The target is a probable chorismate pyruvate-lyase from Larsenimonas.

Target sequence: MSFFTRWRPVTPWPPSVPRAWQPWLASTDSLTARLSSAMPTPLSVVLTHEGTGLPAADEQHRLKQSGRRYMLTREVLLCCGHTPWVAARSVALLTPSAQQLLAGMGRTPLGHWLFTQPDTVRSPLEMTLSACSSIASPDLQPLIGRRSVFTHPRITLLVQEFFLPPMGMALALPPPGPMR

Starting binder sequence: MEENKDWESKEVKELASKFRSLSIEEFLKDKEKYKKEAEKVAKKNGVKKKILWAYLQFLVRFYSLNRRR

Predicted structure:
């Protein structure tokens, strides 16, 4: 049995998604700004991975790529103090302009930067609640996340943001039910 | 620019890289060994054990779910 992250439109809302999660999964404003407003300490950013690599099959498909190609990959943690709340993974088409842009970005979350750019077009948001599978351990944490594609003249970027358990605990968010 | 030296330590990054490569089957087979390793790294680097463990489990979950086999 193979395992893939299953992505779905954020609307219509499944019954398993508590109302309290809906702004986190579906708001089109800056997630970084929304996190900062919810955090009792200043948001900090940890760059955990940056490089080139082969995308996952669903990432490749979402970026409308027909063949296996190396892409730019980047992962950051968005932290409340020393506690990660969000793990963000970005995948970009490998172009010279994208490489130059990423080289200058430091720790800046790419989705946040792109959100502020006037020439950016954003795809509809998708969400995942890739909770328990028939062979997954009950000790493994579910994937709760959202994604969209930003199209800008310098970069085409898939941004995926996964909400980690410490965030739900800190904000008293009810756990989502099983996705059907 | 504010640094998060706890999470940027070499040992934490190396452990995260290891967990990006684990399959779910490998992880579950030796889960207690991996948990003890994570606890040692967390303690040595000033990261809360439960928080580091949650992140490492996310990495195994994400990369195993998205890895072509």
């Amino acid at each position: 049995m193979s395992f893939f992250t299953r992505w779905r439109p954020v609307t219509p809302w499944p019954p398993s998604v508590p109302r309290a999660w809906q702004p986190w999964l579906a708001s089109t404003d800056s997630l970084t700004a929304r996190l900062s407003s919810a955090m009792p300490t200043p948001l900090s950013v940890v760059l955990t991975h940056e490089g080139t690599g082969l995308p996952a099959a669903d990432e490749q498909h979402r970026l409308k790529q027909s063949g296996r190609r190396y892409m730019l990959t980047r992962e950051v943690l968005l932290c409340c103090g020393h506690t990660p709340w969000v793990a963000a993974r970005s995948v970009a088409l490998l172009t010279p302009s994208a490489q130059q842009l990423l080289a200058g970005m430091g720790r800046t979350p790419l989705g946040h930067w792109l959100f502020t750019q006037p020439d950016t077009v954003r795809s509809p948001l998708e969400m995942t609640l890739s909770a328990c599978s028939s062979i997954a351990s009950p000790d493994l944490q579910p994937l709760i996340g959202r994604r969209s594609v930003f199209t800008h003249p310098r970069i085409t970027l898939l941004v995926q943001e996964f909400f980690l358990p410490p965030m739900g605990m800190a904000l008293a968010l009810p756990p989502p039910g099983p996705m059907r | 620019m504010e640094e998060n030296k706890d999470w940027e330590s070499k040992e934490v990054k190396e452990l995260a890289s290891k967990f990006r490569s684990l399959s779910i089957e490998e992880f579950l087979k030796d889960k207690e060994k991996y948990k003890k390793e994570a606890e040692k790294v967390a303690k040595k680097n000033g990261v809360k054990k439960k928080i580091l463990w949650a992140y490492l489990q996310f990495l195994v979950r994400f990369y195993s779910l998205n890895r072509r086999r």

All structures and binding outcomes described here are computed predictions, not measurements.

## Trial 1: Position 54

What does A54->I do in the binder's fourth helix, where the alanine makes no lasting contact with the target? Predicted binding is improved, and this design becomes the current lead. The isoleucine rests against the target's P165 and P166, probably because its larger, branched side chain reaches nonpolar rings that alanine cannot.

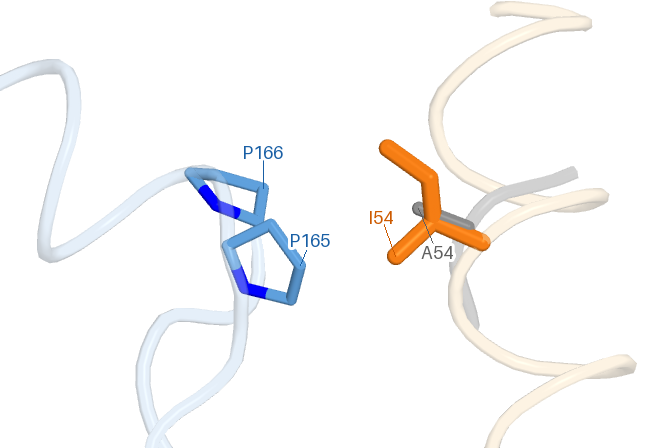
A54->I beside the target's P165 and P166, with the old side chain gray, the new one orange and target residues blue. Throughout, dashed lines are the polar contacts of just the one model drawn; the text follows the consensus of the predictions, so the two can differ.

## Trial 2: Position 59

In the same helix, the binder's L59 only grazes the target's E75, so what comes of L59->Y? The design is a far poorer predicted binder, and the current lead stays. The tyrosine merely brushes the target's T48 and E75. These contacts do not explain the loss, though the rigid ring may fit badly where leucine sat.

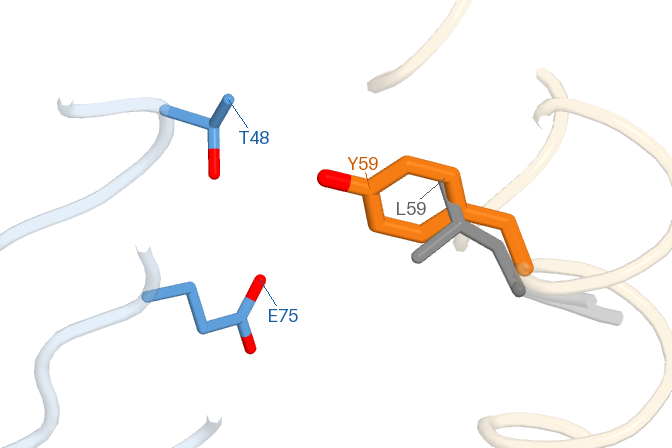
L59->Y with the target's T48 and E75.

## Trial 3: Position 28

How does L28->H fare, replacing a third-helix leucine in faint contact with the target's S137? Predicted binding is essentially unchanged, so the mutation is dropped. The histidine skims the target's I135, S137 and L140, apparently too lightly for its greater polarity to matter.

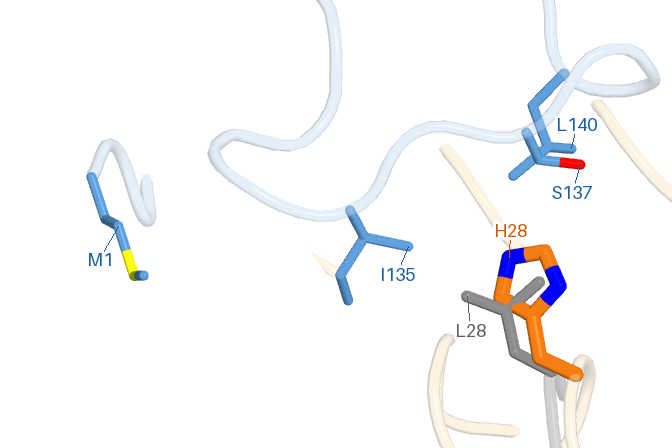
L28->H with the target's I135, S137 and L140.

## Trial 4: Positions 2 and 57

The binder's E2 has no steady partner, while its Q57, in the fourth helix, lies against the target's D139 and hydrogen-bonds to that residue's backbone. What follows from E2->S with Q57->T?

The pair is predicted to bind more tightly and becomes the current lead. S2 stays free, and T57 keeps the glutamine's contacts. The binder's F27 and W53 now also meet the target's D139, W53 with a hydrogen bond. The shorter threonine may let this target loop settle closer, although neither mutation is tested alone.

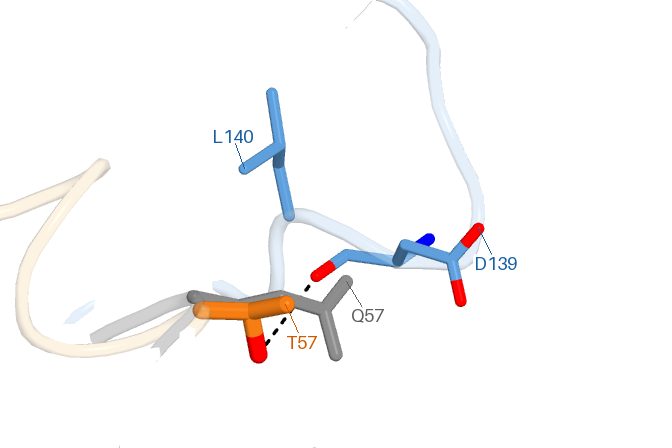
Q57->T with the target's D139 and L140.

## Trial 5: Position 69

The binder's last residue, R69, lies against the target's R68, placing like charges together. What is the effect of R69->Q? Predicted binding is about the same, and the current lead stands. The glutamine has no steady contact, so any relief from repulsion may be offset by lost packing.

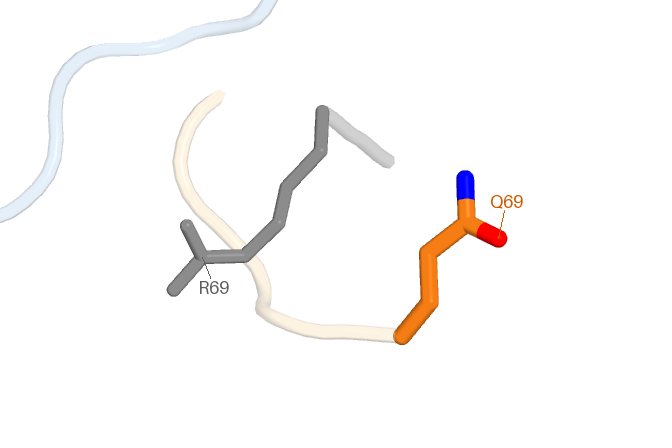
R69->Q, with the old binder laid onto the new pose and no target residue close enough to draw.

## Trial 6: Position 25

What happens when E25->R reverses a charge in the binder's third helix, at a residue with no regular target contact? The design is predicted to bind about as well, and it is not kept. The arginine finds no partner either, suggesting that charge matters little here.

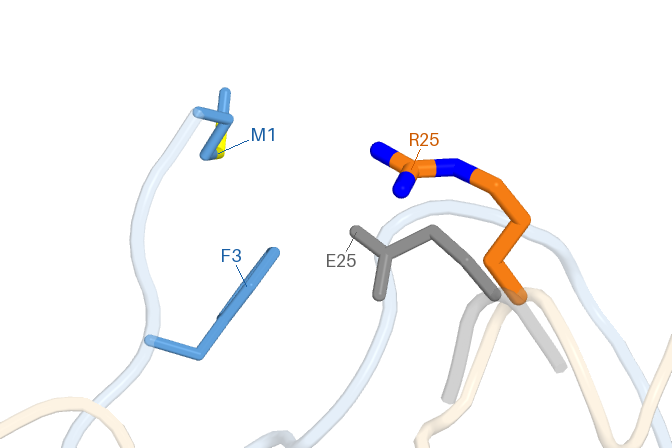
E25->R with the target's M1 and F3.

## Trial 7: Positions 2 and 65

The binder's S2 is free of the target, whereas L65, late in the fourth helix, nestles among the target's F3, F4, C132 and L143. How does S2->D with L65->N turn out?

Predicted binding hardly moves, leaving the current lead in place. D2 remains free, while N65 hydrogen-bonds to the backbone of the target's F3 and touches its T5. Elsewhere, the binder's K35 gains a salt bridge to the target's D139. New polar contacts may compensate for the lost hydrophobic ones.

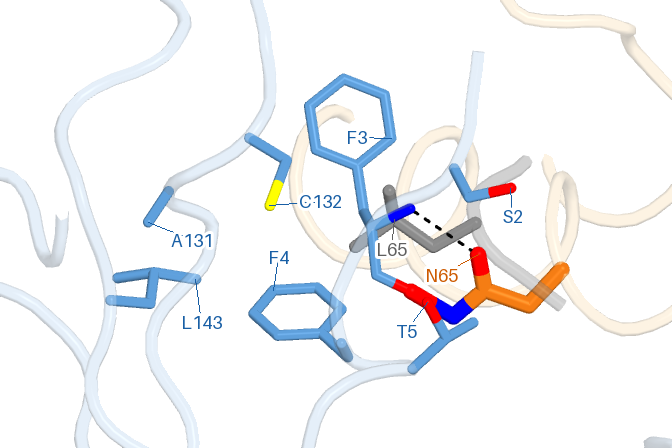
L65->N with target residues including F3, F4, T5, C132 and L143.

## Trial 8: Positions 53 and 66

In the fourth helix, W53 leans on and hydrogen-bonds to the target's D139, and N66 touches the target's A56. What do W53->N and N66->I do together?

This design is predicted to bind more weakly and is discarded. I66 meets the target's L54, P55 and A56, but N53 has no steady partner, and the binder's F27 and T57 also lose packing against the target's D139 loop. A loosened hold on that loop is a plausible cause, though the two mutations cannot be separated.

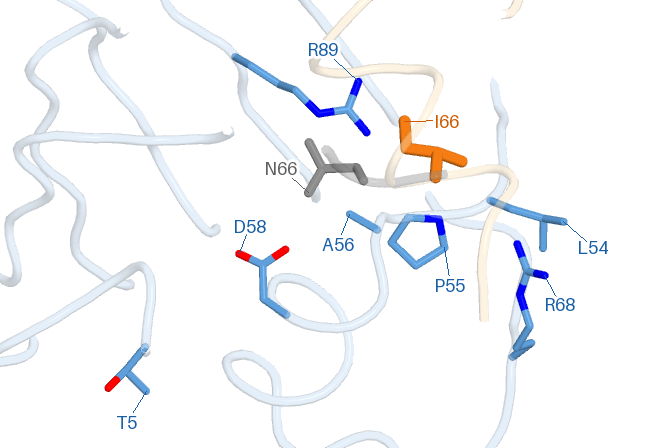
N66->I with target residues including L54, P55 and A56.

## Trial 9: Positions 25 and 59

What about E25->D with L59->Y, where the binder's glutamate has no steady contact and its leucine just reaches the target's E75? Predicted binding is greatly reduced, and the current lead remains.

D25 makes no contact. Y59 now touches and hydrogen-bonds to the target's E75, while the binder's F58 loses the target's L164. Since L59->Y alone does similar damage in trial 2, the tyrosine is the likely cause. A new hydrogen bond need not mean a better fit.

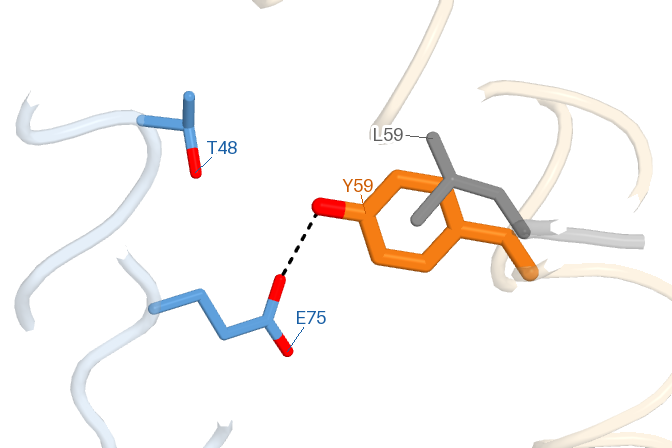
L59->Y with the target's T48 and E75.

## Trial 10: Positions 55 and 62

In the fourth helix, Y55 rests on the target's L77, and F62 on the target's R89 and F162. What results when Y55->L and F62->L exchange both rings for leucine?

The design is neither a better nor a poorer predicted binder, and it is set aside. Both leucines keep those partners, with L55 adding the target's P84 and L62 its F4. These sites seem to need nonpolar bulk more than an aromatic ring.

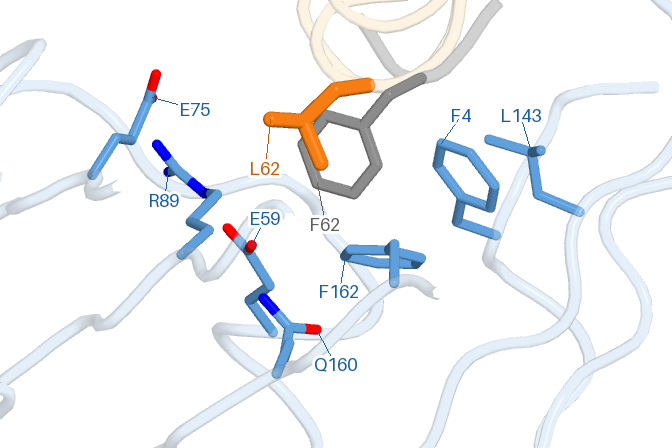
F62->L with target residues including F4, R89 and F162.

## Trial 11: Positions 20 and 27

R20, in the binder's second helix, forms a salt bridge with the target's E75, and F27, in the third, lies against the target's D139 and L140. Where do R20->N and F27->I take the design?

It is predicted to bind far worse, so the current lead holds. Neither new residue keeps a steady contact, and the binder's Y63 loses its hydrogen bond to the target's R89. Asparagine is short and uncharged, and isoleucine reaches less far than phenylalanine, so either mutation could contribute.

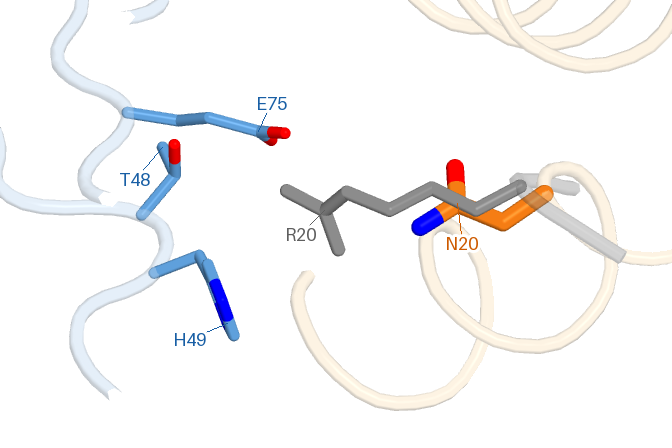
R20->N with the target's T48, H49 and E75.

## Trial 12: Positions 27 and 68

How does F27->M with R68->G compare, given that the phenylalanine contacts the target's D139 and L140 and the binder's tail arginine skims the target's F3 and F4? Predicted binding is much as before, and neither mutation is kept.

M27 only grazes the target's L140, and G68 has no partner. The ring at 27 thus looks dispensable, which points toward R20->N as the trouble in trial 11, though methionine may simply fit better than isoleucine.

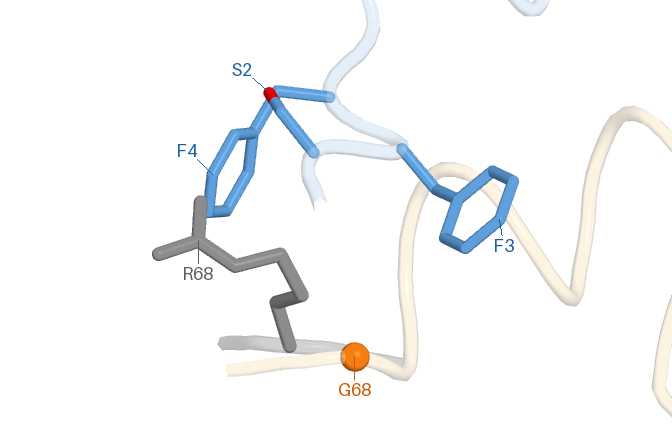
R68->G with the target's S2, F3 and F4.

## Trial 13: Position 69

What does R69->T bring, where the binder's arginine sits against the like-charged R68 of the target? There is no real change in predicted binding, and the current lead continues. Like glutamine, threonine makes no lasting contact, so this terminal position probably contributes little.

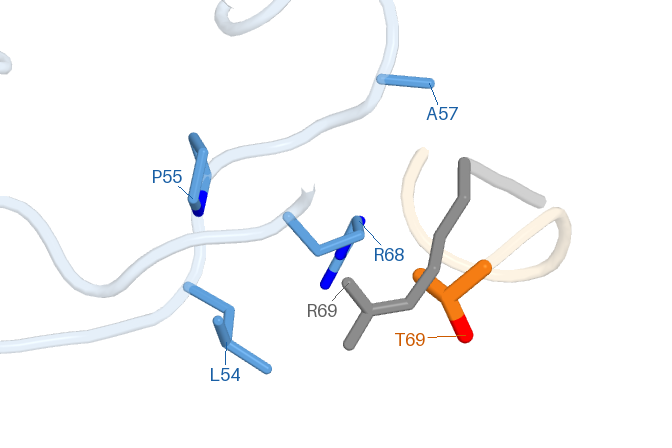
R69->T with the target's L54, P55, A57 and R68.

## Trial 14: Position 25

And E25->L, which makes the binder's unpartnered glutamate nonpolar? Predicted binding stays level, and the mutation is left behind. The leucine only brushes the target's I135, probably burying too little surface to help.

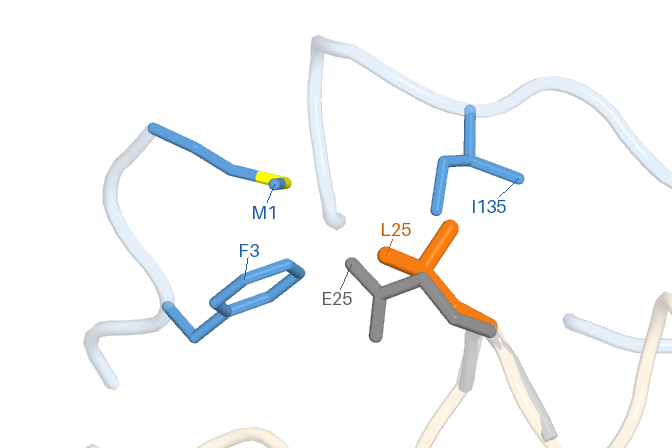
E25->L with the target's M1, F3 and I135.

## Trial 15: Position 21

The binder's S21, in the second helix, has no steady target contact, so what difference does S21->K make? Hardly any is predicted, and the current lead is retained. The lysine also stays clear of the target, presumably leaving its charge in solvent.

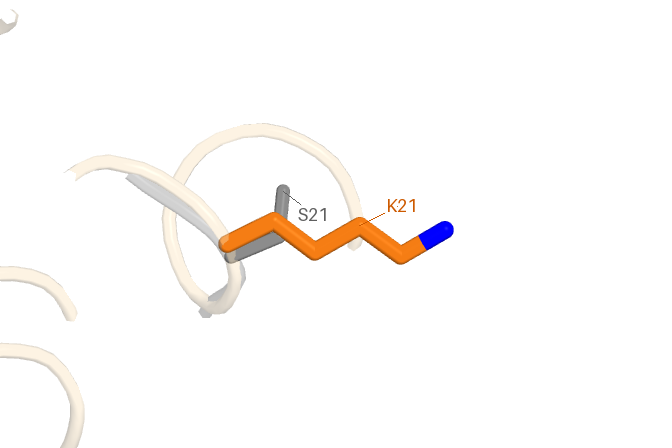
S21->K, with no target residue close enough to draw.

## Trial 16: Positions 68 and 69

In the binder's tail, R68 lightly meets the target's F3 and F4, and R69 adjoins the target's R68. What comes of R68->W with R69->Q?

The design is predicted to bind about as tightly and is not adopted. W68 hydrogen-bonds to the backbone of the target's P55 and spreads over its A56, A57, Q60 and R68, while Q69 is free. The added contacts bring no evident gain, perhaps because a mobile tail is costly to pin down.

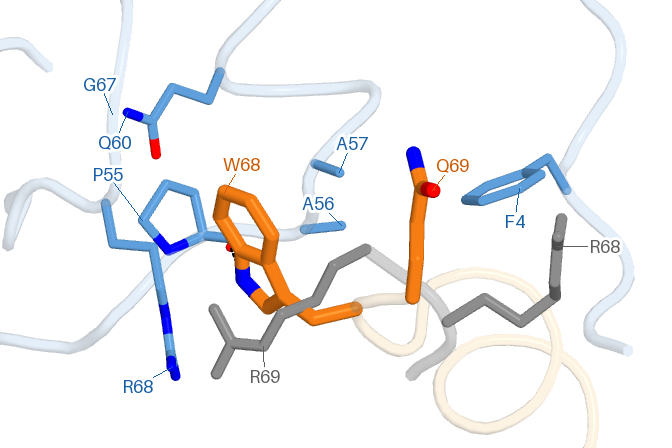
R68->W and R69->Q with target residues including P55, A56, A57, Q60 and R68.

## Trial 17: Positions 8 and 31

E8, in the binder's first helix, forms a salt bridge with the target's R107, and K31, in the third, forms one with the target's D139. What happens with E8->H and K31->R?

The result is a better predicted binder and becomes the current lead. H8 gives up the salt bridge and rests against the target's L47, while R31 keeps the pairing with D139. The binder's W7 shifts from the target's L77 to T48, and its K48 and K50 engage the target's H82 and T83, respectively. A reseated first helix or arginine's broader charged group may help, but neither mutation can be credited alone.

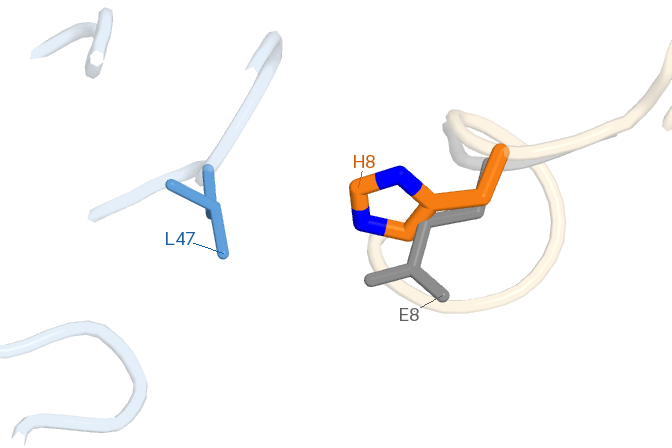
E8->H with the target's L47, the old binder laid onto the new pose.

## What the target asks of a binder

The best design carries E2->S, E8->H, K31->R, A54->I and Q57->T. It is predicted to bind far better than the start, with a confidently modelled interface.

Final binder sequence: MSENKDWHSKEVKELASKFRSLSIEEFLKDREKYKKEAEKVAKKNGVKKKILWIYLTFLVRFYSLNRRR

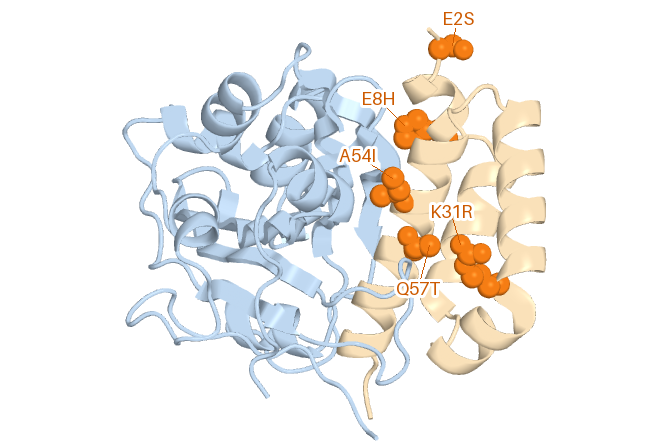
The final complex, with the target pale blue, the binder pale orange and side chains that differ from the start as orange spheres.

The predictions favor a nonpolar face on the binder's fourth helix. Isoleucine at 54 is the only gain traced to a single mutation, and it finally rests on the target's P84. The binder's F58, never varied, covers the target's A87, L143, F162 and L164. Binder positions 55 and 62 accept aromatic residues or leucines, and 65 tolerates leucine or asparagine.

Around this face, the predictions favor holding the target's D139 loop with tryptophan at 53, threonine at 57 and a positive charge at 31, alongside phenylalanine or methionine at 27. They also favor arginine at 20 opposite the target's E75, and histidine at 8 in company with R31. All these preferences rest on paired mutations.

The substitutions tried at binder positions 21, 28, 68 and 69 make little predicted difference, as do arginine and leucine at 25. What the predictions advise against is tyrosine at 59, and paired changes that strip away W53's hold on the target's D139 or R20's salt bridge to its E75.